The target is FAD assembly factor SdhE from Permianibacter.

Target sequence: MYENFATMIEQAEKRRLHYQCRRGMLELDVILLPYFEAMADQLDDAGIRRFAALLEEADPDLYTWLMGYGAPENPELLAAVAAIREFTLR

Starting nanobody, numbered sequentially rather than by an antibody scheme: EVQLVESGGGLVQAGGSLGLSCSASGLTFSSGLVGWYRQAPGKQREFVARIFLFGSTEYADTVKGRFTISRDNAKNTVYLQMNSLKPEDTAVYYCSSLSAYSGRYWGQGTLVTVSS

Structure prediction before any mutation:
């Protein structure tokens, strides 16, 4: 019972984050969606929180960081961007 | 059915040039993140170059200034122009496309051999 309830909460959060990956800007969608679909079940709680925080940032900032034109000052956002960019190179 | 087909590989002397192309059917390159990778014998596959949807490009440090990726949307084809080739560029070269909705696809590869 407890495990099923926690699993239901985890799946609901993953669905919300998956929806948030759809920015309506194809350049971002082609990076964020494959990353989340591949990594969502492998990220620990801190990784999920960093990714969720990144998705709250504005699309122009995400574009700048994920395309390699700049980096966020926040270390947590920097870590999330680095992980995503490393994923796209594999 | 999606197919990516590389061509243009061959034997070339060090310092020479070679152009690779990759044609796609079943997907549209202008909708994906398209790139070139290579794998030398006994080594892991490594990133070479990619072109983003709006045409910006990125290169591995080892090929910057020597290799150029480009795309012809009308022909659904991506190219890799390789100049100033070195023996360490010898590898099987693969094109790849990452799509938001269908994942990543790979071609079969084309062999490039650079002799000294």
């Amino acid at each position: 019972m407890y495990e099923n309830f926690a699993t239901m909460i985890e799946q609901a959060e993953k669905r919300r984050l998956h929806y948030q990956c759809r920015r309506g800007m194809l350049e971002l969608d082609v990076i964020l969606l494959p990353y989340f679909e591949a990594m969502a079940d492998q990220l620990d709680d801190a990784g999920i929180r960093r990714f969720a925080a990144l998705l709250e940032e504005a699309d122009p900032d995400l574009y700048t960081w994920l395309m390699g034109y700049g980096a966020p000052e926040n270390p947590e956002l920097l870590a999330a961007v680095a992980a995503i960019r490393e994923f796209t190179l594999r | 059915e999606v197919q990516l087909v590389e061509s243009g590989g061959g034997l070339v002397q060090a310092g020479g040039s070679l152009g690779l192309s990759c044609s796609a059917s079943g997907l549209t390159f202008s909708s994906g993140l398209v790139g070139w990778y290579r794998q030398a014998p006994g080594k892991q596959r490594e990133f070479v170059a990619r072109i983003f949807l709006f045409g910006s490009t990125e290169y591995a440090d080892t090929v910057k200034g020597r290799f150029t990726i480009s795309r012809d949307n009308a022909k659904n084809t991506v190219y890799l122009q390789m100049n100033s080739l070195k023996p360490e560029d010898t590898a099987v070269y693969y094109c790849s496309s990452l799509s938001a909705y269908s994942g990543r696809y790979w071609g079969q590869g084309t062999l490039v051999t650079v002799s000294s």

All structures and effects on binding described here are computed, and none has been measured.

## Variant 1: F52Y

F52Y, in the nanobody's CDR2, is expected to hurt binding. The original phenylalanine rests against target M67, whereas the tyrosine variant cannot be placed reliably on the target. Tyrosine adds only a hydroxyl, but a polar group may be costly on a ring that sits against a greasy methionine. F52 stays.

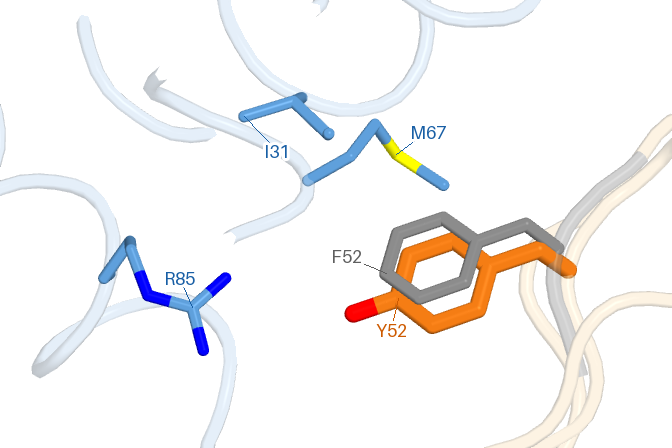
F52Y is shown near target I31, M67 and R85, with the old side chain in gray, the new one in orange and target residues in blue. Only one of the repeated predictions is pictured each time, with dashes for its possible hydrogen bonds; the text counts only contacts that most of the models share.

## Variant 2: L53H

Next door in CDR2, L53H is also predicted to hurt. The leucine lies against target L26 and E27, and with histidine the model finds no dependable binding position. A flat, polar ring is probably a poor substitute for an aliphatic side chain beside L26, so the starting design stands.

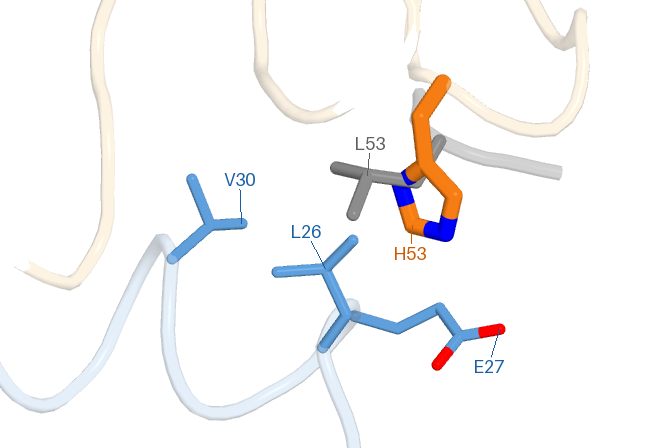
L53H is shown with target L26, E27 and V30.

## Variant 3: R50F

The prediction for R50F is that it hurts. Binder R50, in CDR2, sits close to the like charge of target R85, but it also hydrogen-bonds to target T88 and leans on L89. Phenylalanine removes the charge along with the ability to make that bond, and the complex becomes uncertain. The arginine, which may give more than its repulsion costs, is retained.

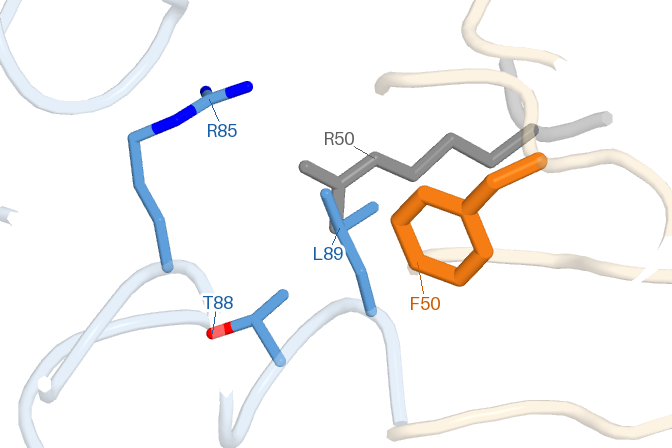
R50F appears beside target R85, T88 and L89.

## Variant 4: R104Q

R104Q, in CDR3, is expected to hurt. The arginine donates a hydrogen bond to the backbone of target T88. Glutamine can donate too, but it is shorter and neutral, so reach or charge may matter here. With no trustworthy structure for the variant, that remains a guess, and the replacement is dropped.

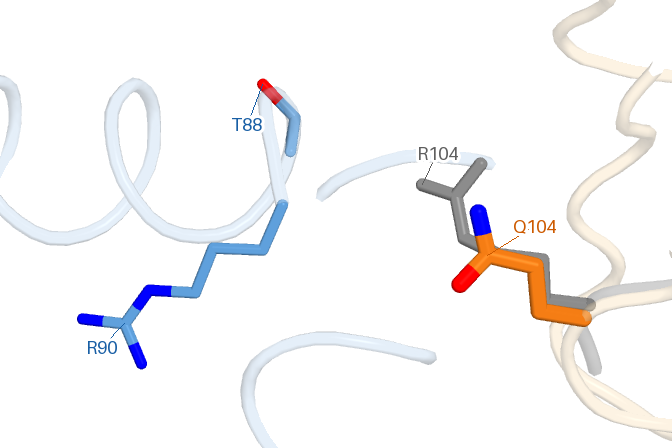
R104Q, laid onto the earlier design's pose, is shown with target T88 and R90.

## Variant 5: E58Y

Binding is predicted to suffer with E58Y. This CDR2 glutamate forms a salt bridge with target R85, which a neutral tyrosine cannot reproduce, and the variant has no well-defined placement. The acid may also soften the repulsion between binder R50 and that same target arginine. The starting sequence is still the best design so far.

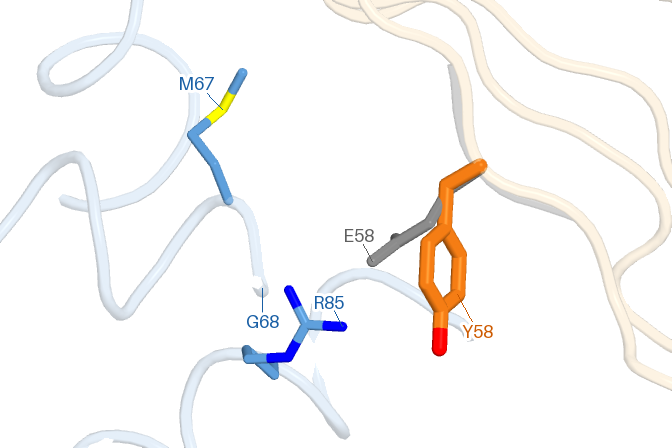
E58Y is overlaid on the earlier design's pose near target M67, G68 and R85.

## Variant 6: L53V

L53V is expected to help a great deal. Valine keeps the leucine's contacts with target L26 and E27, and neighboring binder F54 gains a backbone hydrogen bond to E27. A plausible reading is that the shorter side chain lets CDR2 settle against the target while staying nonpolar, as histidine did not. This becomes the best design so far, and V53 is carried forward.

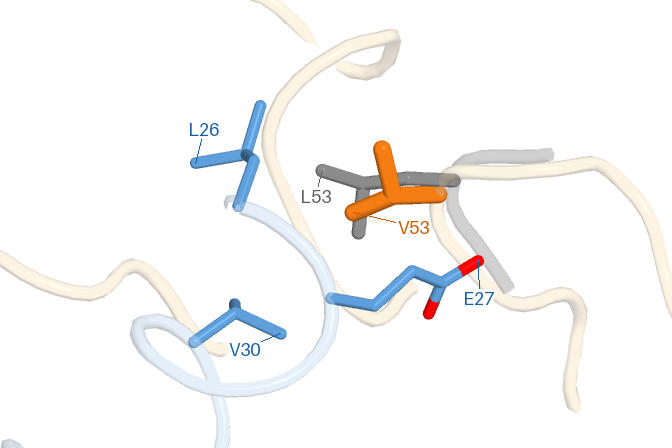
L53V is shown against target L26, E27 and V30.

## Variant 7: L33T

In CDR1, L33T is predicted to hurt badly. In the best design so far, binder L33 touches target V30 and T88, which lie far apart in sequence. With threonine, the model no longer settles on a binding arrangement. The smaller, more polar residue may be unable to fill the space between them, and the leucine is kept.

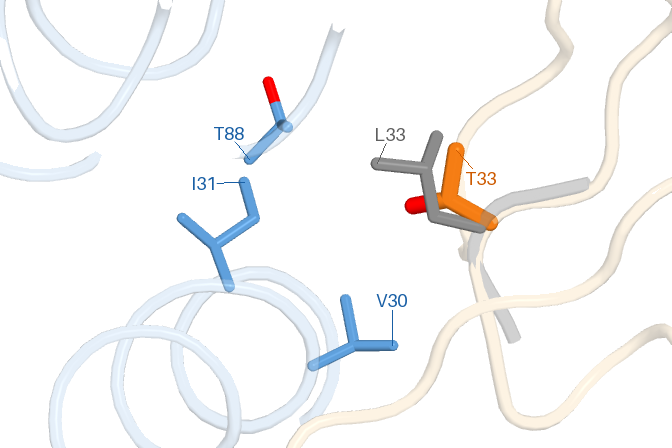
Binder L33T, placed on the earlier design's pose, is shown with target V30, I31 and T88.

## Variant 8: L98Q

The CDR3 replacement L98Q is expected to help. Glutamine lies against target P34 just as leucine did, so the differences are elsewhere: binder F52 picks up target I31 and binder A100 gains contact with V30, while R104 loses its bond to the T88 backbone. A small shift in how the nanobody sits could be responsible, though the contacts at position 98 do not explain the gain. Q98 joins V53 in the best design so far.

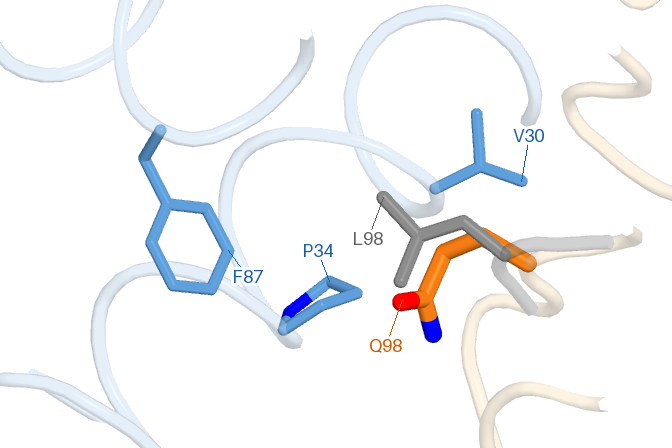
L98Q is drawn with target V30, P34 and F87.

## Variant 9: F52Y

On this updated background, F52Y is predicted to hurt severely. Phenylalanine now touches both target I31 and M67, while tyrosine keeps only M67. Binder R50 also changes, gaining a hydrogen bond to the T88 backbone but leaving L89. Together with the earlier result, this suggests that the hydrophobic patch accommodates a hydroxyl poorly. F52 remains.

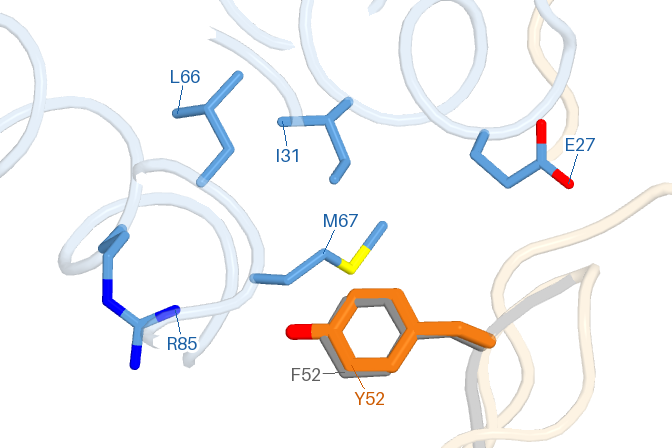
F52Y is shown among target E27, I31, L66, M67 and R85.

## Variant 10: A100N

A100N is expected to hurt considerably. This CDR3 alanine fits against target D29 and V30, and the asparagine variant yields no reliable complex. Where a methyl group already reaches the target helix, a larger polar side chain may simply lack room. The alanine stays.

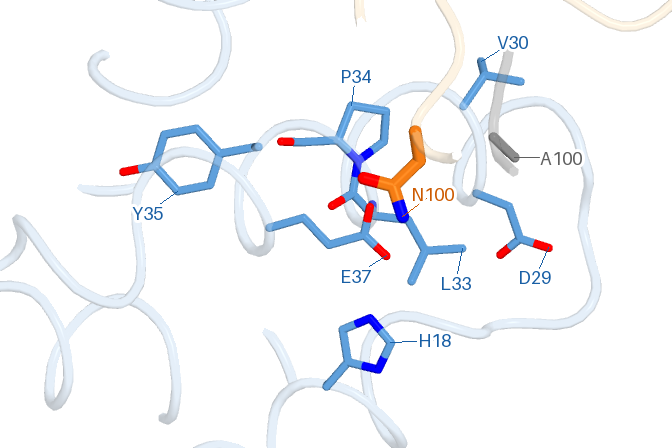
A100N is laid onto the earlier design's pose among target H18, D29, V30, L33, P34, Y35 and E37.

## Variant 11: R50E

Reversing a charge with R50E is predicted to hurt greatly. In principle, glutamate could turn the repulsion from target R85 into attraction, but the model cannot position this variant with confidence. As with phenylalanine, arginine's way of bonding to T88 while lying along L89 is probably lost, and the new acid might also repel binder E58. The replacement is discarded.

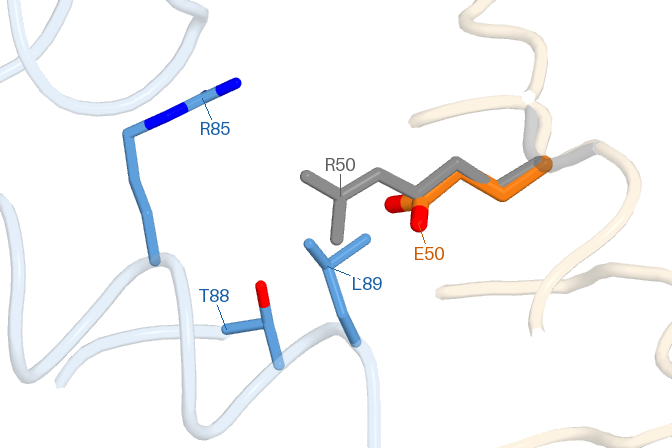
R50E, superimposed on the earlier design's pose, is shown with target R85, T88 and L89.

## Variant 12: G55H

G55H, in CDR2, is expected to hurt. Neither residue makes a lasting contact with the target. Elsewhere, binder R50 gains a bond to the T88 backbone and F52 reaches target E27, so the contacts do not account for the decline. Glycine permits backbone angles that other residues resist, which may matter in this loop. G55 is kept.

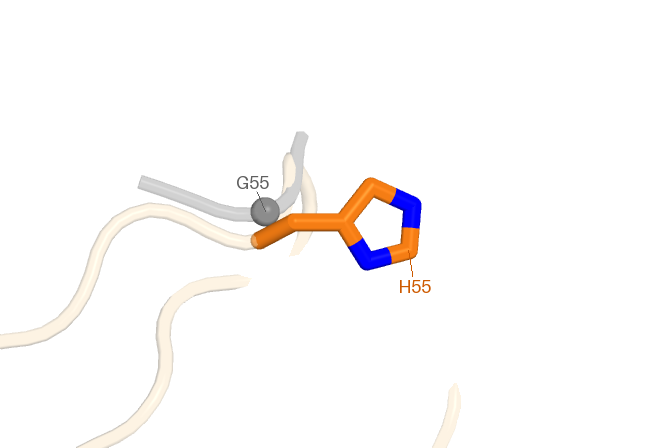
G55H is shown with no target residue close enough to be drawn.

## Variant 13: V53K

The model expects V53K to hurt substantially. Valine nestles against target L26, E27 and V30, and its backbone hydrogen-bonds to E27. Lysine might seem a natural partner for that glutamate, yet the variant's placement is unresolved. Taken with leucine and histidine, the result suggests that compact, nonpolar shape counts for more here than a chance to pair charges. V53 stays.

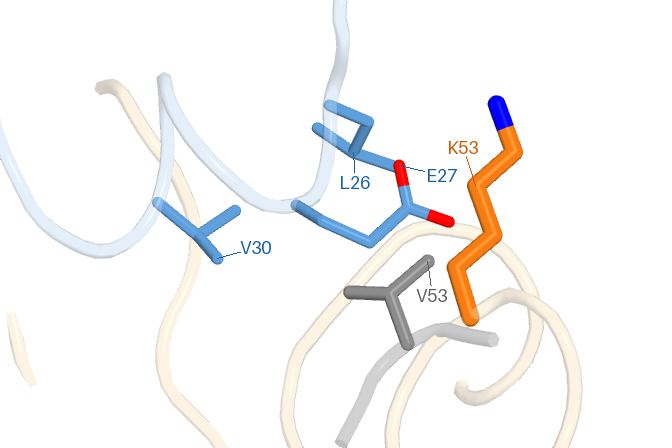
V53K appears with target L26, E27 and V30.

## Variant 14: F29I

F29I, in CDR1, is predicted to help. Binder position 29 has no steady contact with the target before or after, and the only interface change is that binder F52 now touches target E27. That contact also appeared with G55H, so it is not enough to explain the improvement. An indirect effect on loop shape is possible. I29 is carried forward with V53 and Q98 as the best design so far.

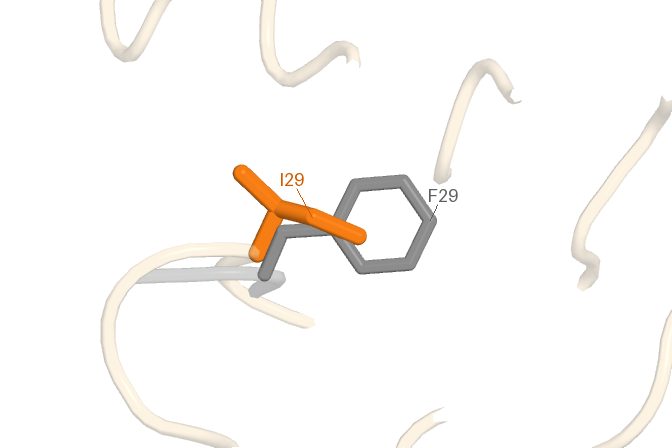
F29I is shown on its own, since no target residue lies near enough to be drawn.

## Variant 15: A100D

A100D is expected to hurt sharply. The alanine's contacts with target D29 and V30 give way to a complex too uncertain to interpret. Aspartate would bring a negative charge next to D29, but neutral asparagine also fared badly, so size and polarity are the likelier common problem. A100 is retained.

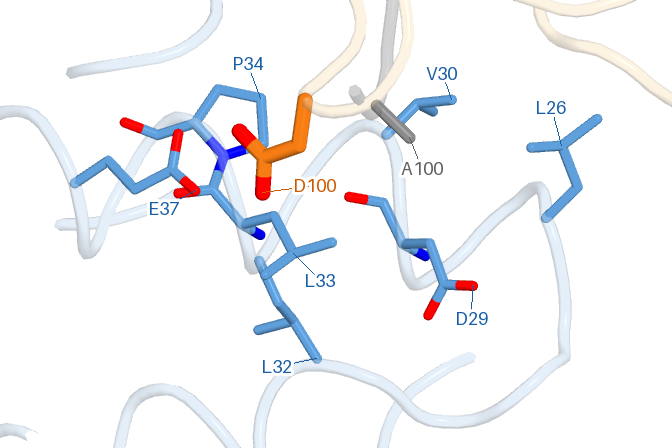
A100D is set on the earlier design's pose among target L26, D29, V30, L32, L33, P34 and E37.

## Variant 16: R50M

With R50M, the prediction is that binding is badly hurt. Methionine touches target T88 and L89 and removes the like-charge pairing with R85, but the hydrogen bond to T88 goes too. Binder Y37, in the framework, also loses its bond to the T88 backbone, and Y101 loses its bond to target D29. A long nonpolar chain thus seems insufficient without arginine's polar tip, and R50 stays.

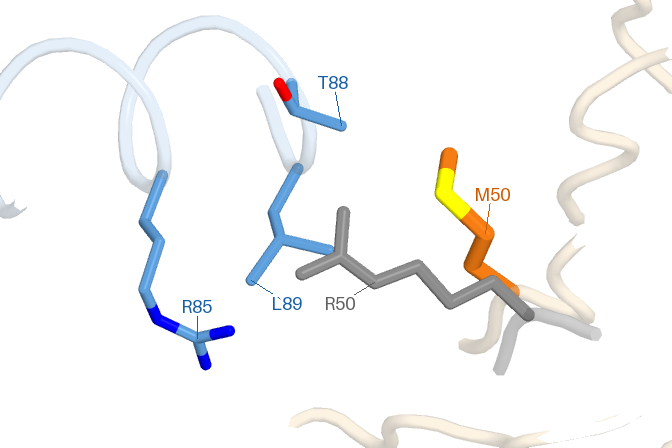
R50M is drawn beside target R85, T88 and L89.

## Variant 17: Y101H

Y101H, in CDR3, is expected to hurt markedly. The tyrosine lies against target R22 and L33 and hydrogen-bonds to D29, while histidine holds no steady contact. Binder Q98 gains a bond to the V30 backbone, but Y37 loses one to the R90 backbone. The smaller ring probably lacks the reach and surface of tyrosine, which is kept.

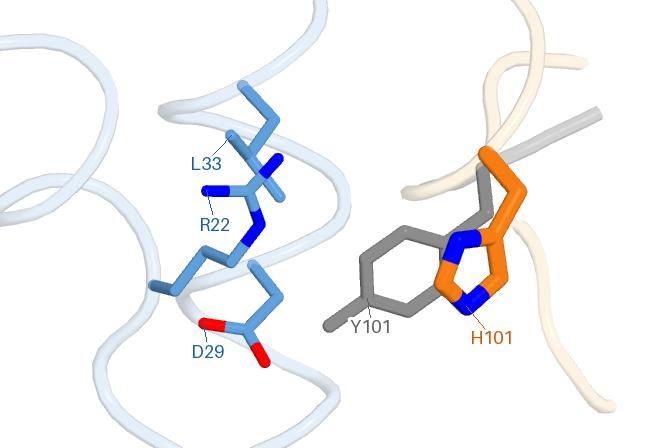
Y101H is shown with target R22, D29 and L33.

## Variant 18: E58K

E58K is predicted to hurt heavily. The salt bridge with target R85 becomes an encounter between positive charges. Lysine touches target L89, while binder R50 loses that contact, moves away from R85 and bonds to the T88 backbone. Since tyrosine was also unfavorable, the missing salt bridge is the likely shared cause, with repulsion an added burden here. E58 remains.

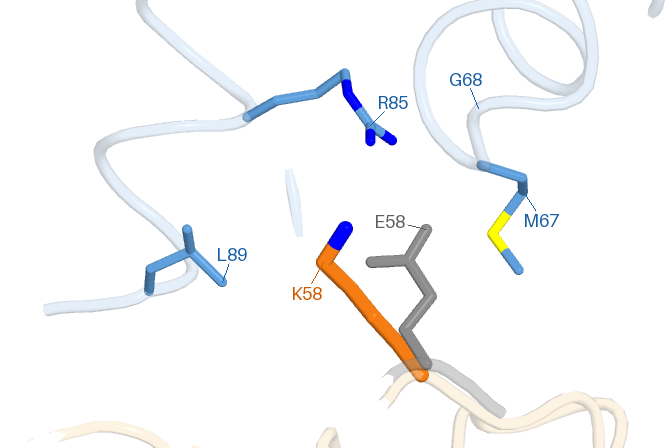
E58K appears near target M67, G68, R85 and L89.

## Variant 19: R50Y

R50Y is expected to hurt a great deal. Tyrosine's hydroxyl could in principle take over the hydrogen bond to target T88 while its ring covers L89, but no credible placement emerges. A rigid ring may be unable to match arginine's flexible reach and bonding geometry. The replacement is not adopted.

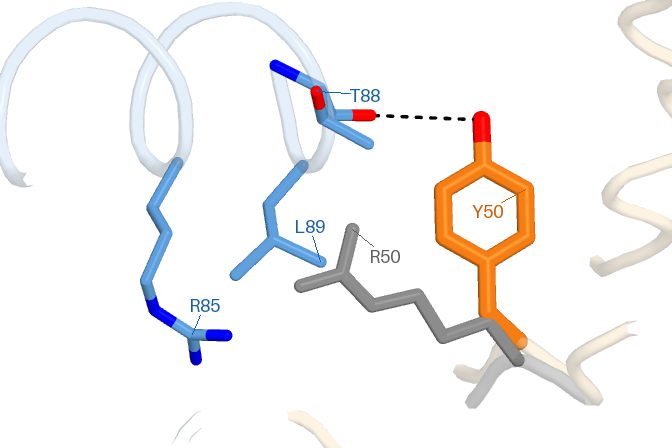
R50Y is shown with target R85, T88 and L89.

## The resulting design

The best design overall carries F29I + L53V + L98Q. It is predicted to bind far better than the starting nanobody, with a confidently modelled interface, and L53V supplies the largest step.

Final sequence: EVQLVESGGGLVQAGGSLGLSCSASGLTISSGLVGWYRQAPGKQREFVARIFVFGSTEYADTVKGRFTISRDNAKNTVYLQMNSLKPEDTAVYYCSSQSAYSGRYWGQGTLVTVSS

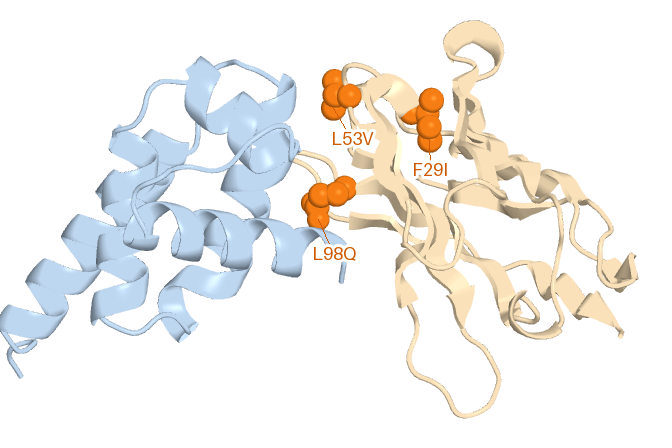
The whole final complex is shown with the target in pale blue, the binder in pale orange and the side chains that differ from the start as orange spheres.

## What this target wants from a binder

Around target L26, E27, V30, I31 and M67, the predictions favor closely fitted nonpolar side chains. Binder position 53 does best with a compact valine, and position 52 with phenylalanine rather than tyrosine. In the final model, the backbones of V53 and F54 bond to E27, F54 lies against target M25 and Y63, and binder S56 bonds to Y69.

Along the target helix bearing D29 and P34, they favor a small alanine at binder position 100 and a tyrosine at 101 that can both cover target L33 and bond to D29. Glutamine is preferred to leucine at 98, as is isoleucine to phenylalanine at binder position 29, although direct contacts explain neither preference.

At the target's C-terminus, they favor an acid at binder position 58 facing R85 and an arginine at 50 bonding to T88, despite the nearby like charge. Framework residues Y37 and F47 cover target L89, while Y37 and R104 hydrogen-bond to the terminal backbone.

The predictions argue against larger polar or charged residues at binder positions 53 and 100, and against giving up leucine at 33, glycine at 55 or arginine at 104 for the alternatives tried. They also warn against choosing by charge alone: neither removing the apparent repulsion at 50 nor offering target E27 a lysine is expected to help.